Tuning an antibody Fv against a DUF951 protein

Our target was a small DUF951 domain-containing protein from Bacillota. The site on it combined several short stretches of strand with neighbouring loops, two of them bearing cysteines.

Here is the target sequence: MTSYQLDDIVQLKKPHACGANAWRIIRMGMDIRIKCQSCGHSVLIPRSRFERLLRKVLVPSGSQDGAGE

And here is the starting Fv: VH: EVQLVESGGGLVQPGGSLRLSCVASGLTLDDAAVSWVRQAPGKGLEWVSAIWGDDGEIYYSDSVKGRFTISRDSSMNTLYLQMDSLRVEDTAVYFCARRGRGYGGGGYYDRAGYEYWGQGTLVTVSS VL: QSVVTQPPSVSAAPGQKVTISCSGGSFNIGVTPVSWYQQLPGTAPKLLIYDNNKRPSGIPDRFSGSKSGTSATLDITGLQTGDEADYYCGTKDIKTDSWVFGGGTKLTVL

Structure prediction before any mutation:
């Protein structure tokens, strides 16, 4: 299973209704909140469901600069 | 019926400040991502700053970070750009732009495209 | 300057077709939808294409967009002298959290 952490940008098995498939993890707990990186809308999903949908990490949080990220 | 109108441009010395305004009518600026986009004379479009996403998160290009501040006033339906420590390379026409909106999957979303544009306001930074 | 590149100019005769390319990477065009803009001389940009291949109301179907991999194209058929303008692609780069425009392409209709 792909490991993931807060502020990772991930791809899921199904794209957002806007057509993009890049999501920043903005909250982690019993549920995971993810924000679409094209349109900025976020959704809250159960962690187990997120883990089933997770395809890969596109941008790990440690590789992002601190200025506008 | 839809209008974005920029104002506040003018001539300013290097190191000076200006505040740009963009007043919207016929649409609500809060409903989708809004940006400032500039164009230096004879050059291409350059994205400057945006307010984006459900949480109103604020973003800046590297060229303006620490010098420019974007904000909006929902009650006035107005977007602002406070420009401090201005440089000659900031000389440009500044446009206000807002994304279009679509509907799908049971809700609204921002289309990937700036559908609404103002006519621009000229900022000249010259000693 | 731009992480997304376009040819600086293209030209064709009235009635002909042109294709304008927009080349980027896996953190922009590869993962976020592309839009295209027309800028007539002395005017604000106008949206031609959003979400890779969709037209706003009022844009004729002789303007079409497509995306494959990390590249996007704008096709303009039935060229008219009024199509002489600068054309820009735009998208979001998810690594820098920035909107990015291509450098622009000047279309000349001969």
């Amino acid at each position: 299973m792909t490991s993931y952490q807060l502020d990772d940008i991930v791809q899921l098995k199904k794209p957002h209704a806007c057509g993009a498939n890049a999501w920043r993890i903005i909250r982690m707990g019993m549920d995971i909140r993810i924000k679409c990186q094209s349109c900025g809308h976020s959704v809250l999903i159960p962690r187990s469901r997120f883990e089933r949908l997770l395809r890969k990490v596109l941008v790990p949080s440690g590789s992002q600069d601190g200025a506008g990220e | 019926e839809v209008q974005l109108v920029e104002s506040g441009g003018g001539l300013v010395q290097p190191g000076g400040s200006l505040r740009l305004s963009c007043v919207a009518s016929g649409l609500t600026l809060d409903d989708a991502a809004v940006s400032w986009v500039r164009q230096a004379p004879g050059k291409g479009l350059e994205w400057v700053s945006a307010i984006w996403g459900d949480d109103g998160e604020i973003y800046y290009s590297d060229s303006v970070k620490g010098r420019f501040t974007i904000s909006r006033d929902s009650s006035m339906n107005t977007l602002y750009l406070q420009m401090d420590s201005l440089r000659v390379e900031d000389t440009a026409v500044y446009f206000c732009a807002r994304r279009g909106r679509g509907y799908g999957g049971g809700g609204y979303y921002d289309r990937a495209g700036y559908e609404y544009w103002g006519q621009g306001t000229l900022v000249t930074v010259s000693s | 300057q731009s992480v997304v590149t376009q040819p600086p100019s293209v030209s064709a005769a009235p009635g002909q077709k042109v294709t304008i390319s927009c080349s980027g990477g896996s953190f922009n065009i590869g993962v976020t939808p592309v839009s295209w803009y027309q800028q007539l001389p002395g005017t604000a940009p106008k949206l031609l294409i959003y979400d890779n291949n969709k037209r706003p109301s009022g844009i004729p179907d002789r303007f079409s967009g497509s995306k494959s991999g990390t590249s996007a194209t704008l096709d303009i058929t039935g060229l008219q002298t009024g199509d002489e303008a600068d054309y820009y692609c735009g998208t979001k780069d998810i690594k820098t959290d920035s909107w990015v425009f291509g450098g622009g392409t000047k279309l000349t209709v001969l």

The structures were all computed, so please take every binding effect as a prediction rather than a measurement. I will always mark antibody residues as heavy or light, numbered sequentially along each chain; unmarked residues are the target's.

At the outset, heavy W52 lay along the target from K35 to G40, while heavy D55 and heavy E57 formed salt bridges with K35. Light I94 rested against I9, A22 and V59, light K92 hydrogen-bonded to the Q37 backbone, and light D97 paired with R24. A script then chose substitutions, building each mutant on the best design so far, which I will call the baseline.

Mutant 1. Predicted affinity after heavy W52F + heavy G53S + heavy G104T + light D51L stood far below that of the baseline. Heavy W52 had covered K35 through G40 and hydrogen-bonded to the S38 backbone, whereas the other three only grazed the target. Phenylalanine is smaller and lacks the indole NH, a plausible cost, but the mutant could not be placed reliably enough to check.

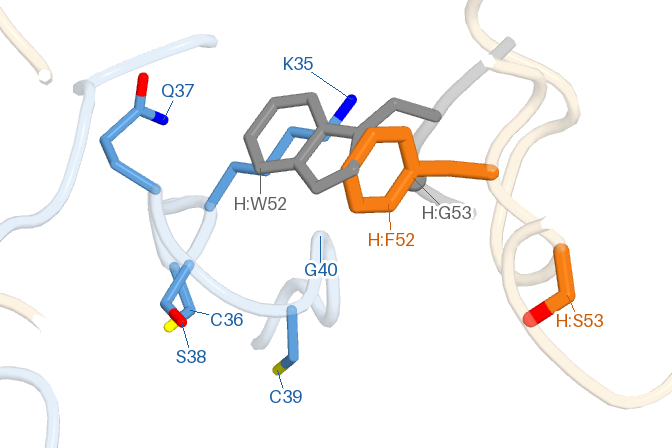
Heavy W52F + heavy G53S beside target K35 through G40, with old side chains in gray, new ones in orange and target residues in blue. Only one of the repeated predictions is pictured each time, with dashes for its possible hydrogen bonds; the text counts only contacts that most of the models share.

Mutant 2. The heavy Y59R + heavy R99Y + heavy Y109W mutant's modelled grip on the target was looser than before. Heavy R99 had bonded to the S38 backbone, heavy Y109 had leaned on A17 and C18, and heavy Y59 had skimmed K35. The new rings may have fitted these loops poorly, though where they sat remained uncertain.

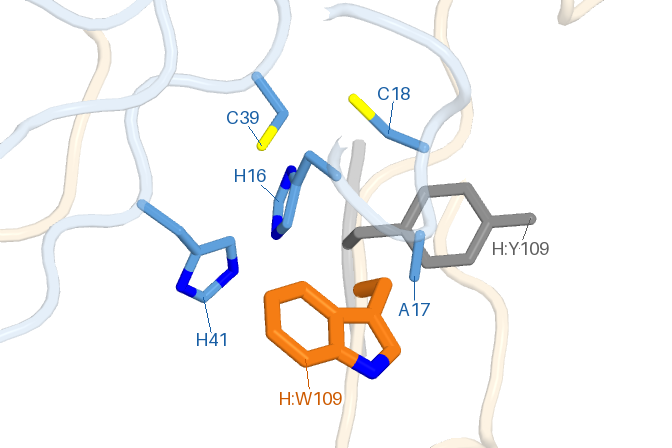
Heavy Y109W with target H16, A17, C18, C39 and H41.

Mutant 3. From what the model said, heavy G53N + light V31I + light D97E likely diminished binding greatly. The first two added bulk where the antibody already brushed the target, near G40 and N21 respectively. The third kept the charge that paired with R24 but lengthened its reach. No dependable complex emerged to show which mattered.

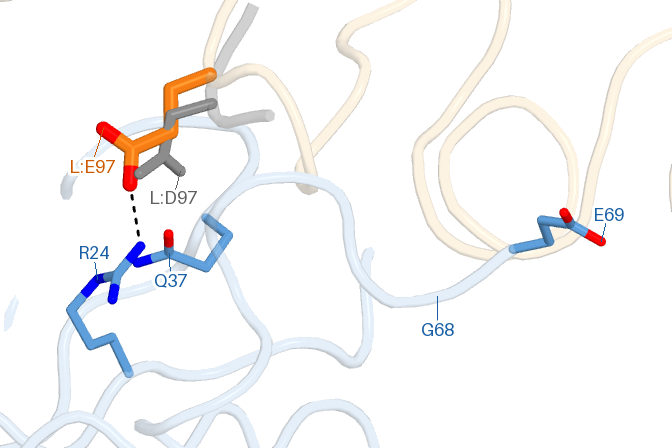
Light D97E with target R24, Q37, G68 and E69.

Mutant 4. After heavy D55G + heavy G105S + heavy Y109T + light P33E, computed affinity fell below the baseline's. This removed an acid paired with K35 and the ring against A17 and C18, and put a charge where light P33 had met nonpolar A20. Any of these could have hurt, but the new contacts were unresolved. The starting design remained our baseline.

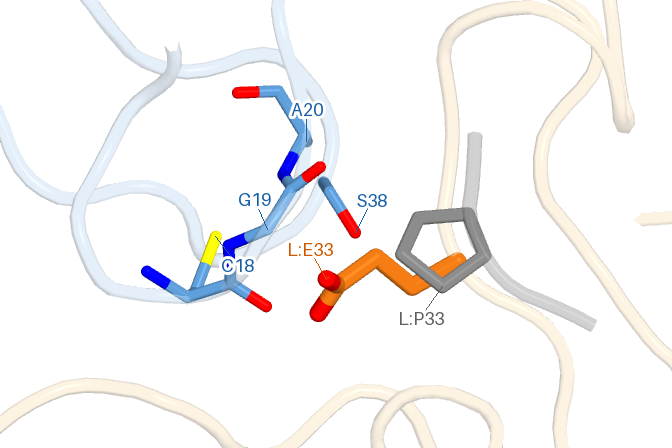
Light P33E near target C18, G19, A20 and S38.

Mutant 5. With heavy G104L + heavy Y108H + heavy D110G, the predicted grip was tighter than before. Heavy L104 settled against A17, which glycine had scarcely reached. Heavy H108 gave up a faint touch on H41, and heavy G110 eased off C39. Meanwhile, light V31 gained a backbone hydrogen bond with N21 and contact with A22, and light P33 reached G19. Closer nonpolar packing may explain the gain, and all three substitutions went forward.

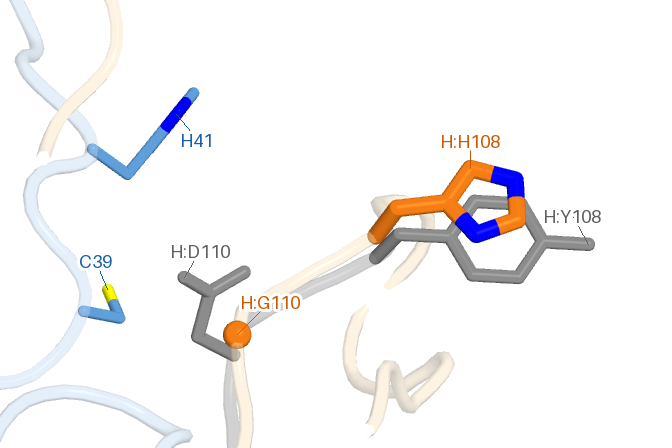
Heavy D110G + heavy Y108H with target C39 and H41.

Mutant 6. According to the model, heavy W52H + heavy G53Y + light D51I + light K92L likely weakened binding severely. No trustworthy arrangement came back, so we have only the old contacts to reason from. Histidine offered less surface than heavy W52 had spread over K35 through G40, and leucine lacked the amine that let light K92 bond to the Q37 backbone.

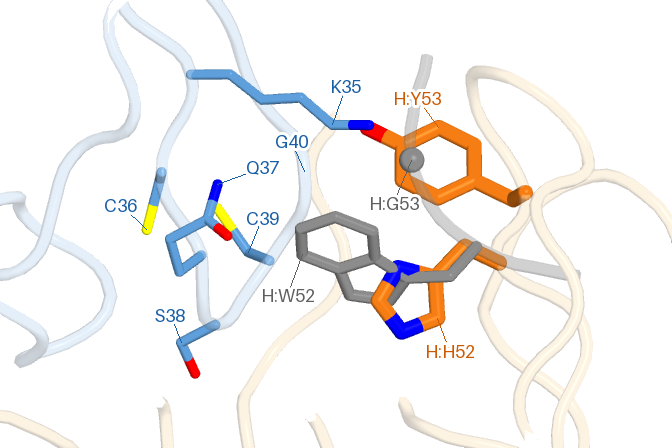
Heavy W52H + heavy G53Y alongside target K35 through G40.

Mutant 7. Expected affinity after heavy A112Y + light V31T stood far below the baseline's. Heavy A112 had just reached S38, so tyrosine may have crowded that spot. Light V31 had bonded to N21 through its backbone and rested on A22, where a hydroxyl might be less welcome than a methyl. The mutant's placement was too uncertain to confirm either idea.

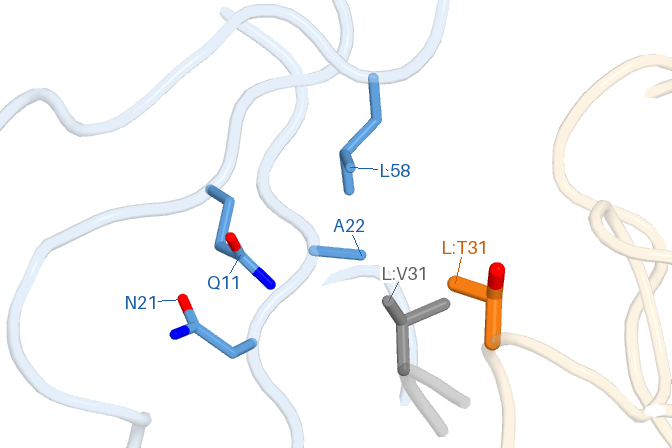
Light V31T among target Q11, N21, A22 and L58.

Mutant 8. The heavy T28S + heavy G110N mutant was predicted to hold the target more tightly. Where glycine had hardly met C39, heavy N110 packed against it and hydrogen-bonded to its backbone through both main chain and side chain, and the binding pose shifted. Heavy position 28 had no lasting target contact either way, so the neutral amide was the likelier contributor, although it was not tested alone. Both entered the baseline.

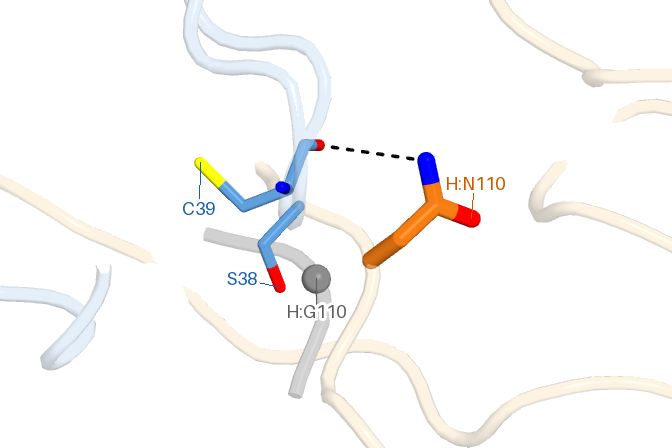
Heavy G110N next to target S38 and C39.

Mutant 9. The model indicated that heavy D55E + heavy A112N likely diminished binding. Heavy N112 gained a hydrogen bond to S38, but heavy W52 stopped packing against that residue, and heavy E55 lost aspartate's salt bridge with K35. Notice that the charge was conserved, which suggests that side-chain length mattered there too.

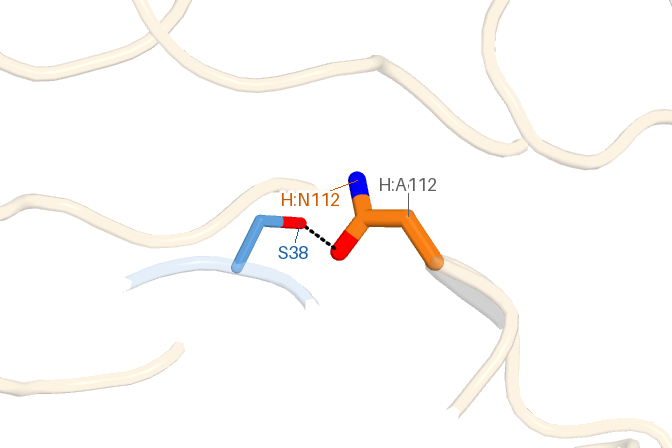
Heavy A112N and target S38.

Mutant 10. Light V31N + light K92S + light I94L left predicted affinity far below the baseline's. Light N31 kept the backbone bond with N21, added a hydrogen bond to Q11 and traded A22 for L58. Light S92, however, lost the bond to the Q37 backbone, and light L94 met A22 and Q37 while letting go of I9, L58 and V59. That hydrophobic patch seemed sensitive to shape, even between isomers.

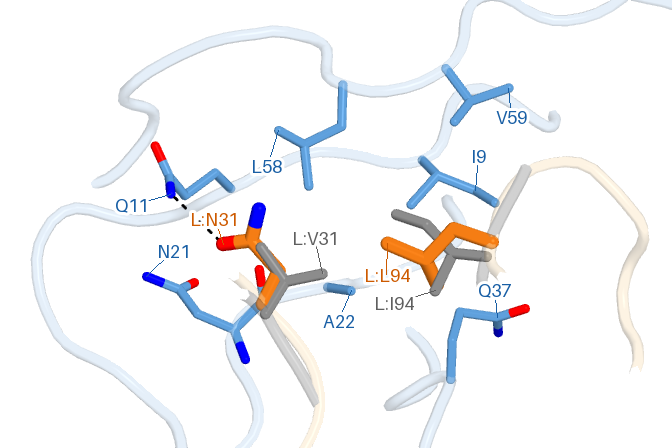
Light I94L + light V31N with target I9, Q11, N21, A22, Q37, L58 and V59.

Mutant 11. The computed grip of heavy D54E + heavy L104V + heavy N110D + light D51Y was much looser than before. Heavy D110 stayed against C39 without asparagine's hydrogen bonds, and heavy E54 lost the salt bridge that aspartate then made with K35. Heavy V104 packed against A17 and light Y51 against C18, but heavy Y109 came off C18 and heavy W52 off S38. The new packing apparently could not repay those losses.

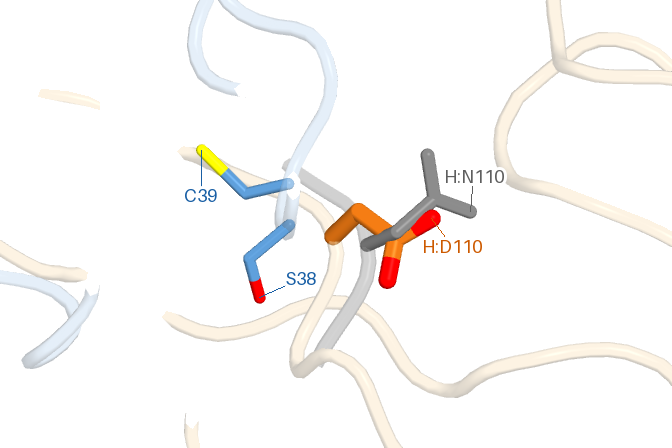
Heavy N110D beside target S38 and C39.

Mutant 12. Judging by the model, heavy N110H + light P33V likely reduced binding. Light V33 covered G19 and A20 just as proline had, whereas heavy H110 lost the hydrogen bonds to C39 and kept only a glancing contact. That made the histidine the more probable cause. Mutant 8 remained the baseline.

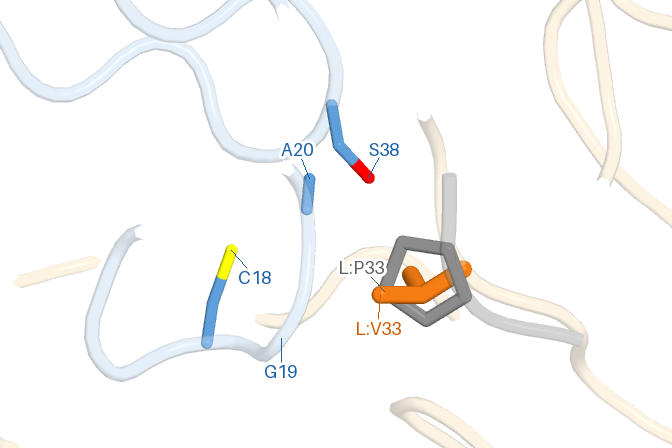
Light P33V with target C18, G19, A20 and S38.

Mutant 13. Predicted affinity after heavy R99L + light P33A + light D51G + light K92R rose above the baseline's. The pose shifted, and heavy L99 exchanged a bond to the S38 backbone for nonpolar contact with C39. Light A33 left A20, kept G19 and bonded to S38 through its backbone, plausibly using the NH that proline lacks. Light R92 bonded to both the backbone and side chain of Q37, despite lying near the like charge of R24, while light G51 only skimmed C18 and G19. Heavy A112 gained C18 and light V31 gained L58, although heavy Y109 left C18 and C39 and heavy N110 lost its main-chain bond to C39. All four were carried forward, sharing the credit.

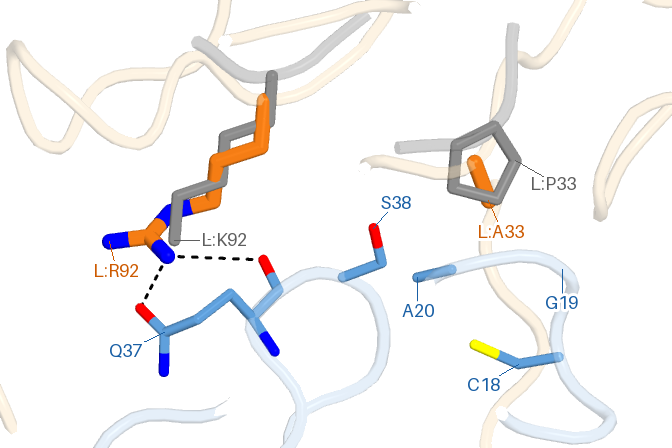
Light P33A + light K92R with target C18, G19, A20, Q37 and S38.

Mutant 14. The heavy D54E + heavy E57D + heavy Y114F mutant's modelled grip was tighter than before. Heavy D57 kept the K35 salt bridge on a shorter side chain, and heavy A112 gained packing against S38. Heavy positions 54 and 114 had no persistent target contact before or after, so the contacts explained little of the gain. This became the baseline.

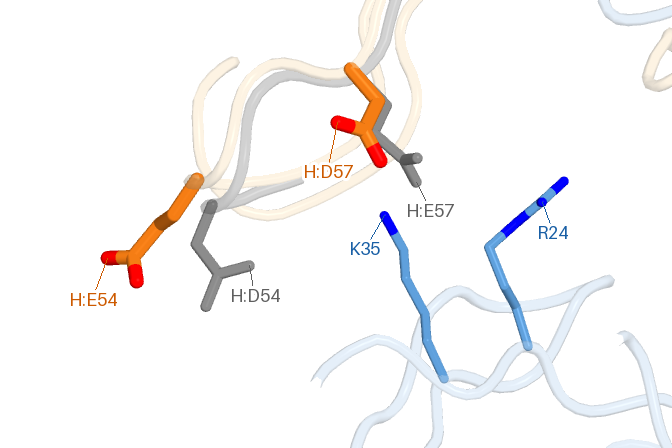
Heavy E57D + heavy D54E with target R24 and K35.

Mutant 15. By the model's account, heavy Y59I + heavy A112K + light R92H + light K95S likely cut binding sharply. Heavy I59 lost A67, heavy K112 lost C18 and S38, and light S95 lost a backbone bond with D65. Light H92 still bonded to the Q37 backbone but no longer to its side chain. Heavy W52 also slipped from S38 and heavy L99 from C39, and new bonds from heavy E54 to H41 and S42 evidently did not compensate.

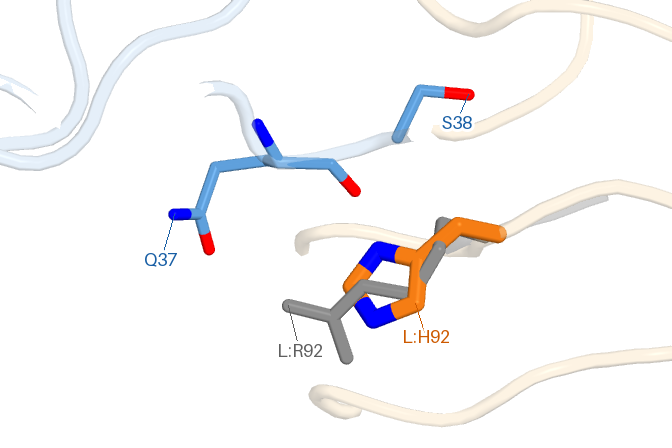
Light R92H near target Q37 and S38.

Mutant 16. Computed affinity after heavy D55K + heavy L99I + light F27S + light G51H stood below the baseline's. Both heavy positions 55 and 57 lost their salt bridges to K35, as one might expect on bringing a lysine near another lysine. Heavy I99 drew back from C39, and light S27 gave up phenylalanine's contact with V59. Light H51 did pack against C18, but heavy A112 lost its place there.

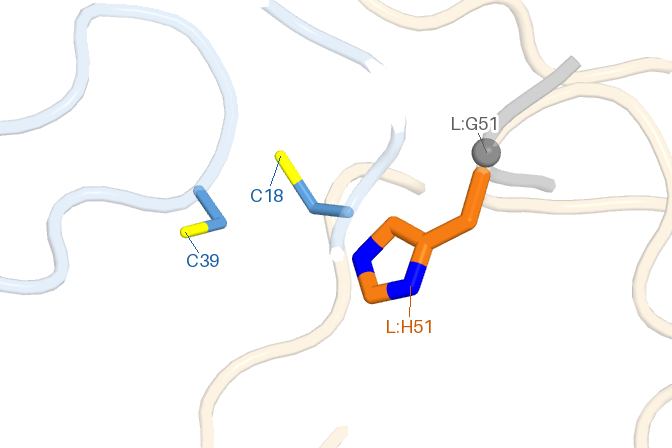
Light G51H with target C18 and C39.

Mutant 17. With heavy W52E + light V31L + light G51L, the predicted grip was far looser than before. An acid replaced the broad ring lying across K35 and Q37 through G40, while larger side chains replaced the valine against A22 and L58 and the glycine near C18. Lost packing and crowding were both plausible, but the model found no convincing way to seat this mutant.

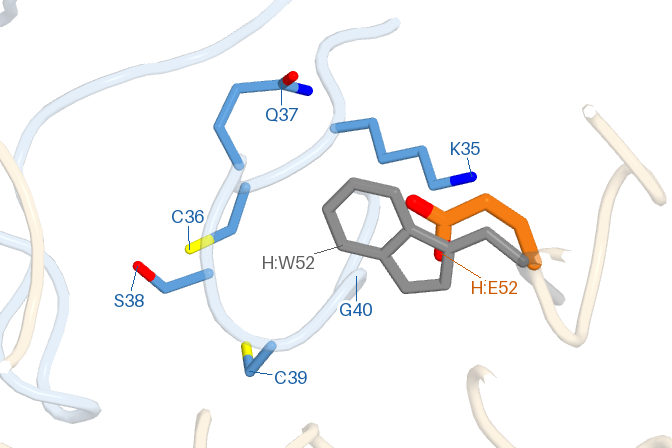
Heavy W52E laid onto the earlier design's pose, with target K35 through G40.

Mutant 18. From what the model said, heavy W52L + heavy N110F + light I94Y + light D97W likely diminished binding greatly. These replaced the tryptophan along K35 to G40, an asparagine that by then only brushed C39, the isoleucine on the hydrophobic patch and the acid paired with R24. With so much disturbed and no reliable complex, the cost could not be apportioned.

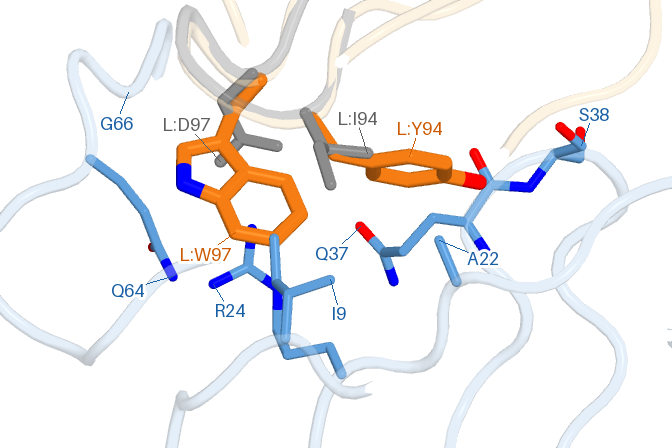
Light I94Y + light D97W laid onto the earlier design's pose, with target residues including I9, A22, R24 and Q37.

That left mutant 14 as the best design overall, predicted to bind far better than the start. It carried heavy T28S + heavy D54E + heavy E57D + heavy R99L + heavy G104L + heavy Y108H + heavy D110N + heavy Y114F, together with light P33A + light D51G + light K92R.

Here is its sequence: VH: EVQLVESGGGLVQPGGSLRLSCVASGLSLDDAAVSWVRQAPGKGLEWVSAIWGEDGDIYYSDSVKGRFTISRDSSMNTLYLQMDSLRVEDTAVYFCARLGRGYLGGGHYNRAGFEYWGQGTLVTVSS VL: QSVVTQPPSVSAAPGQKVTISCSGGSFNIGVTAVSWYQQLPGTAPKLLIYGNNKRPSGIPDRFSGSKSGTSATLDITGLQTGDEADYYCGTRDIKTDSWVFGGGTKLTVL

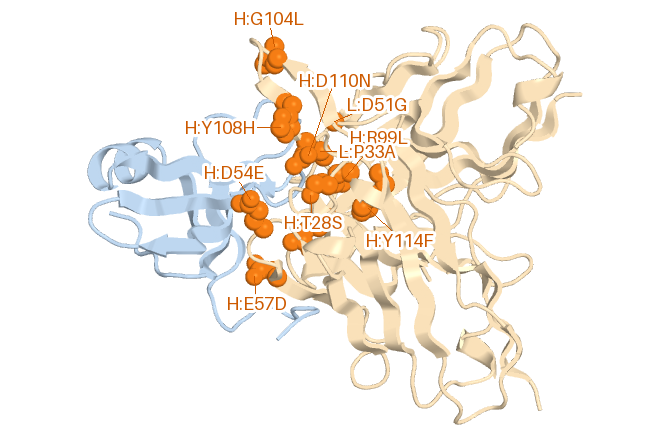
The whole final complex, with the target in pale blue, the antibody in pale orange and side chains that differ from the start as orange spheres.

So what did this target want from a binder? Since substitutions always came in groups, each preference is an inference. On the heavy chain, the predictions favored tryptophan at 52 along the K35 to G40 stretch, with glycine beside it at 53. They also favored short acids at heavy 55 and 57 facing K35, leucine at heavy 99 against C39, and a small alanine at heavy 112 by C18 and S38. Asparagine fared best at heavy 110, although its bonds to C39 did not last.

On the light chain, the predictions favored valine at 31 and isoleucine at 94 for the patch formed by I9, A22, L58 and V59. They preferred arginine at light 92 to hydrogen-bond with Q37, aspartate at light 97 to pair with R24, and small residues at light 33 and 51 beside the C18 loop.

They argued against replacing heavy W52, removing or reversing the charge at heavy 55, and adding bulk at heavy 53, heavy 112 or light 51. Even conservative swaps at heavy 55 and light 94 lost modelled contacts, so match length and shape as carefully as charge and hydrophobicity.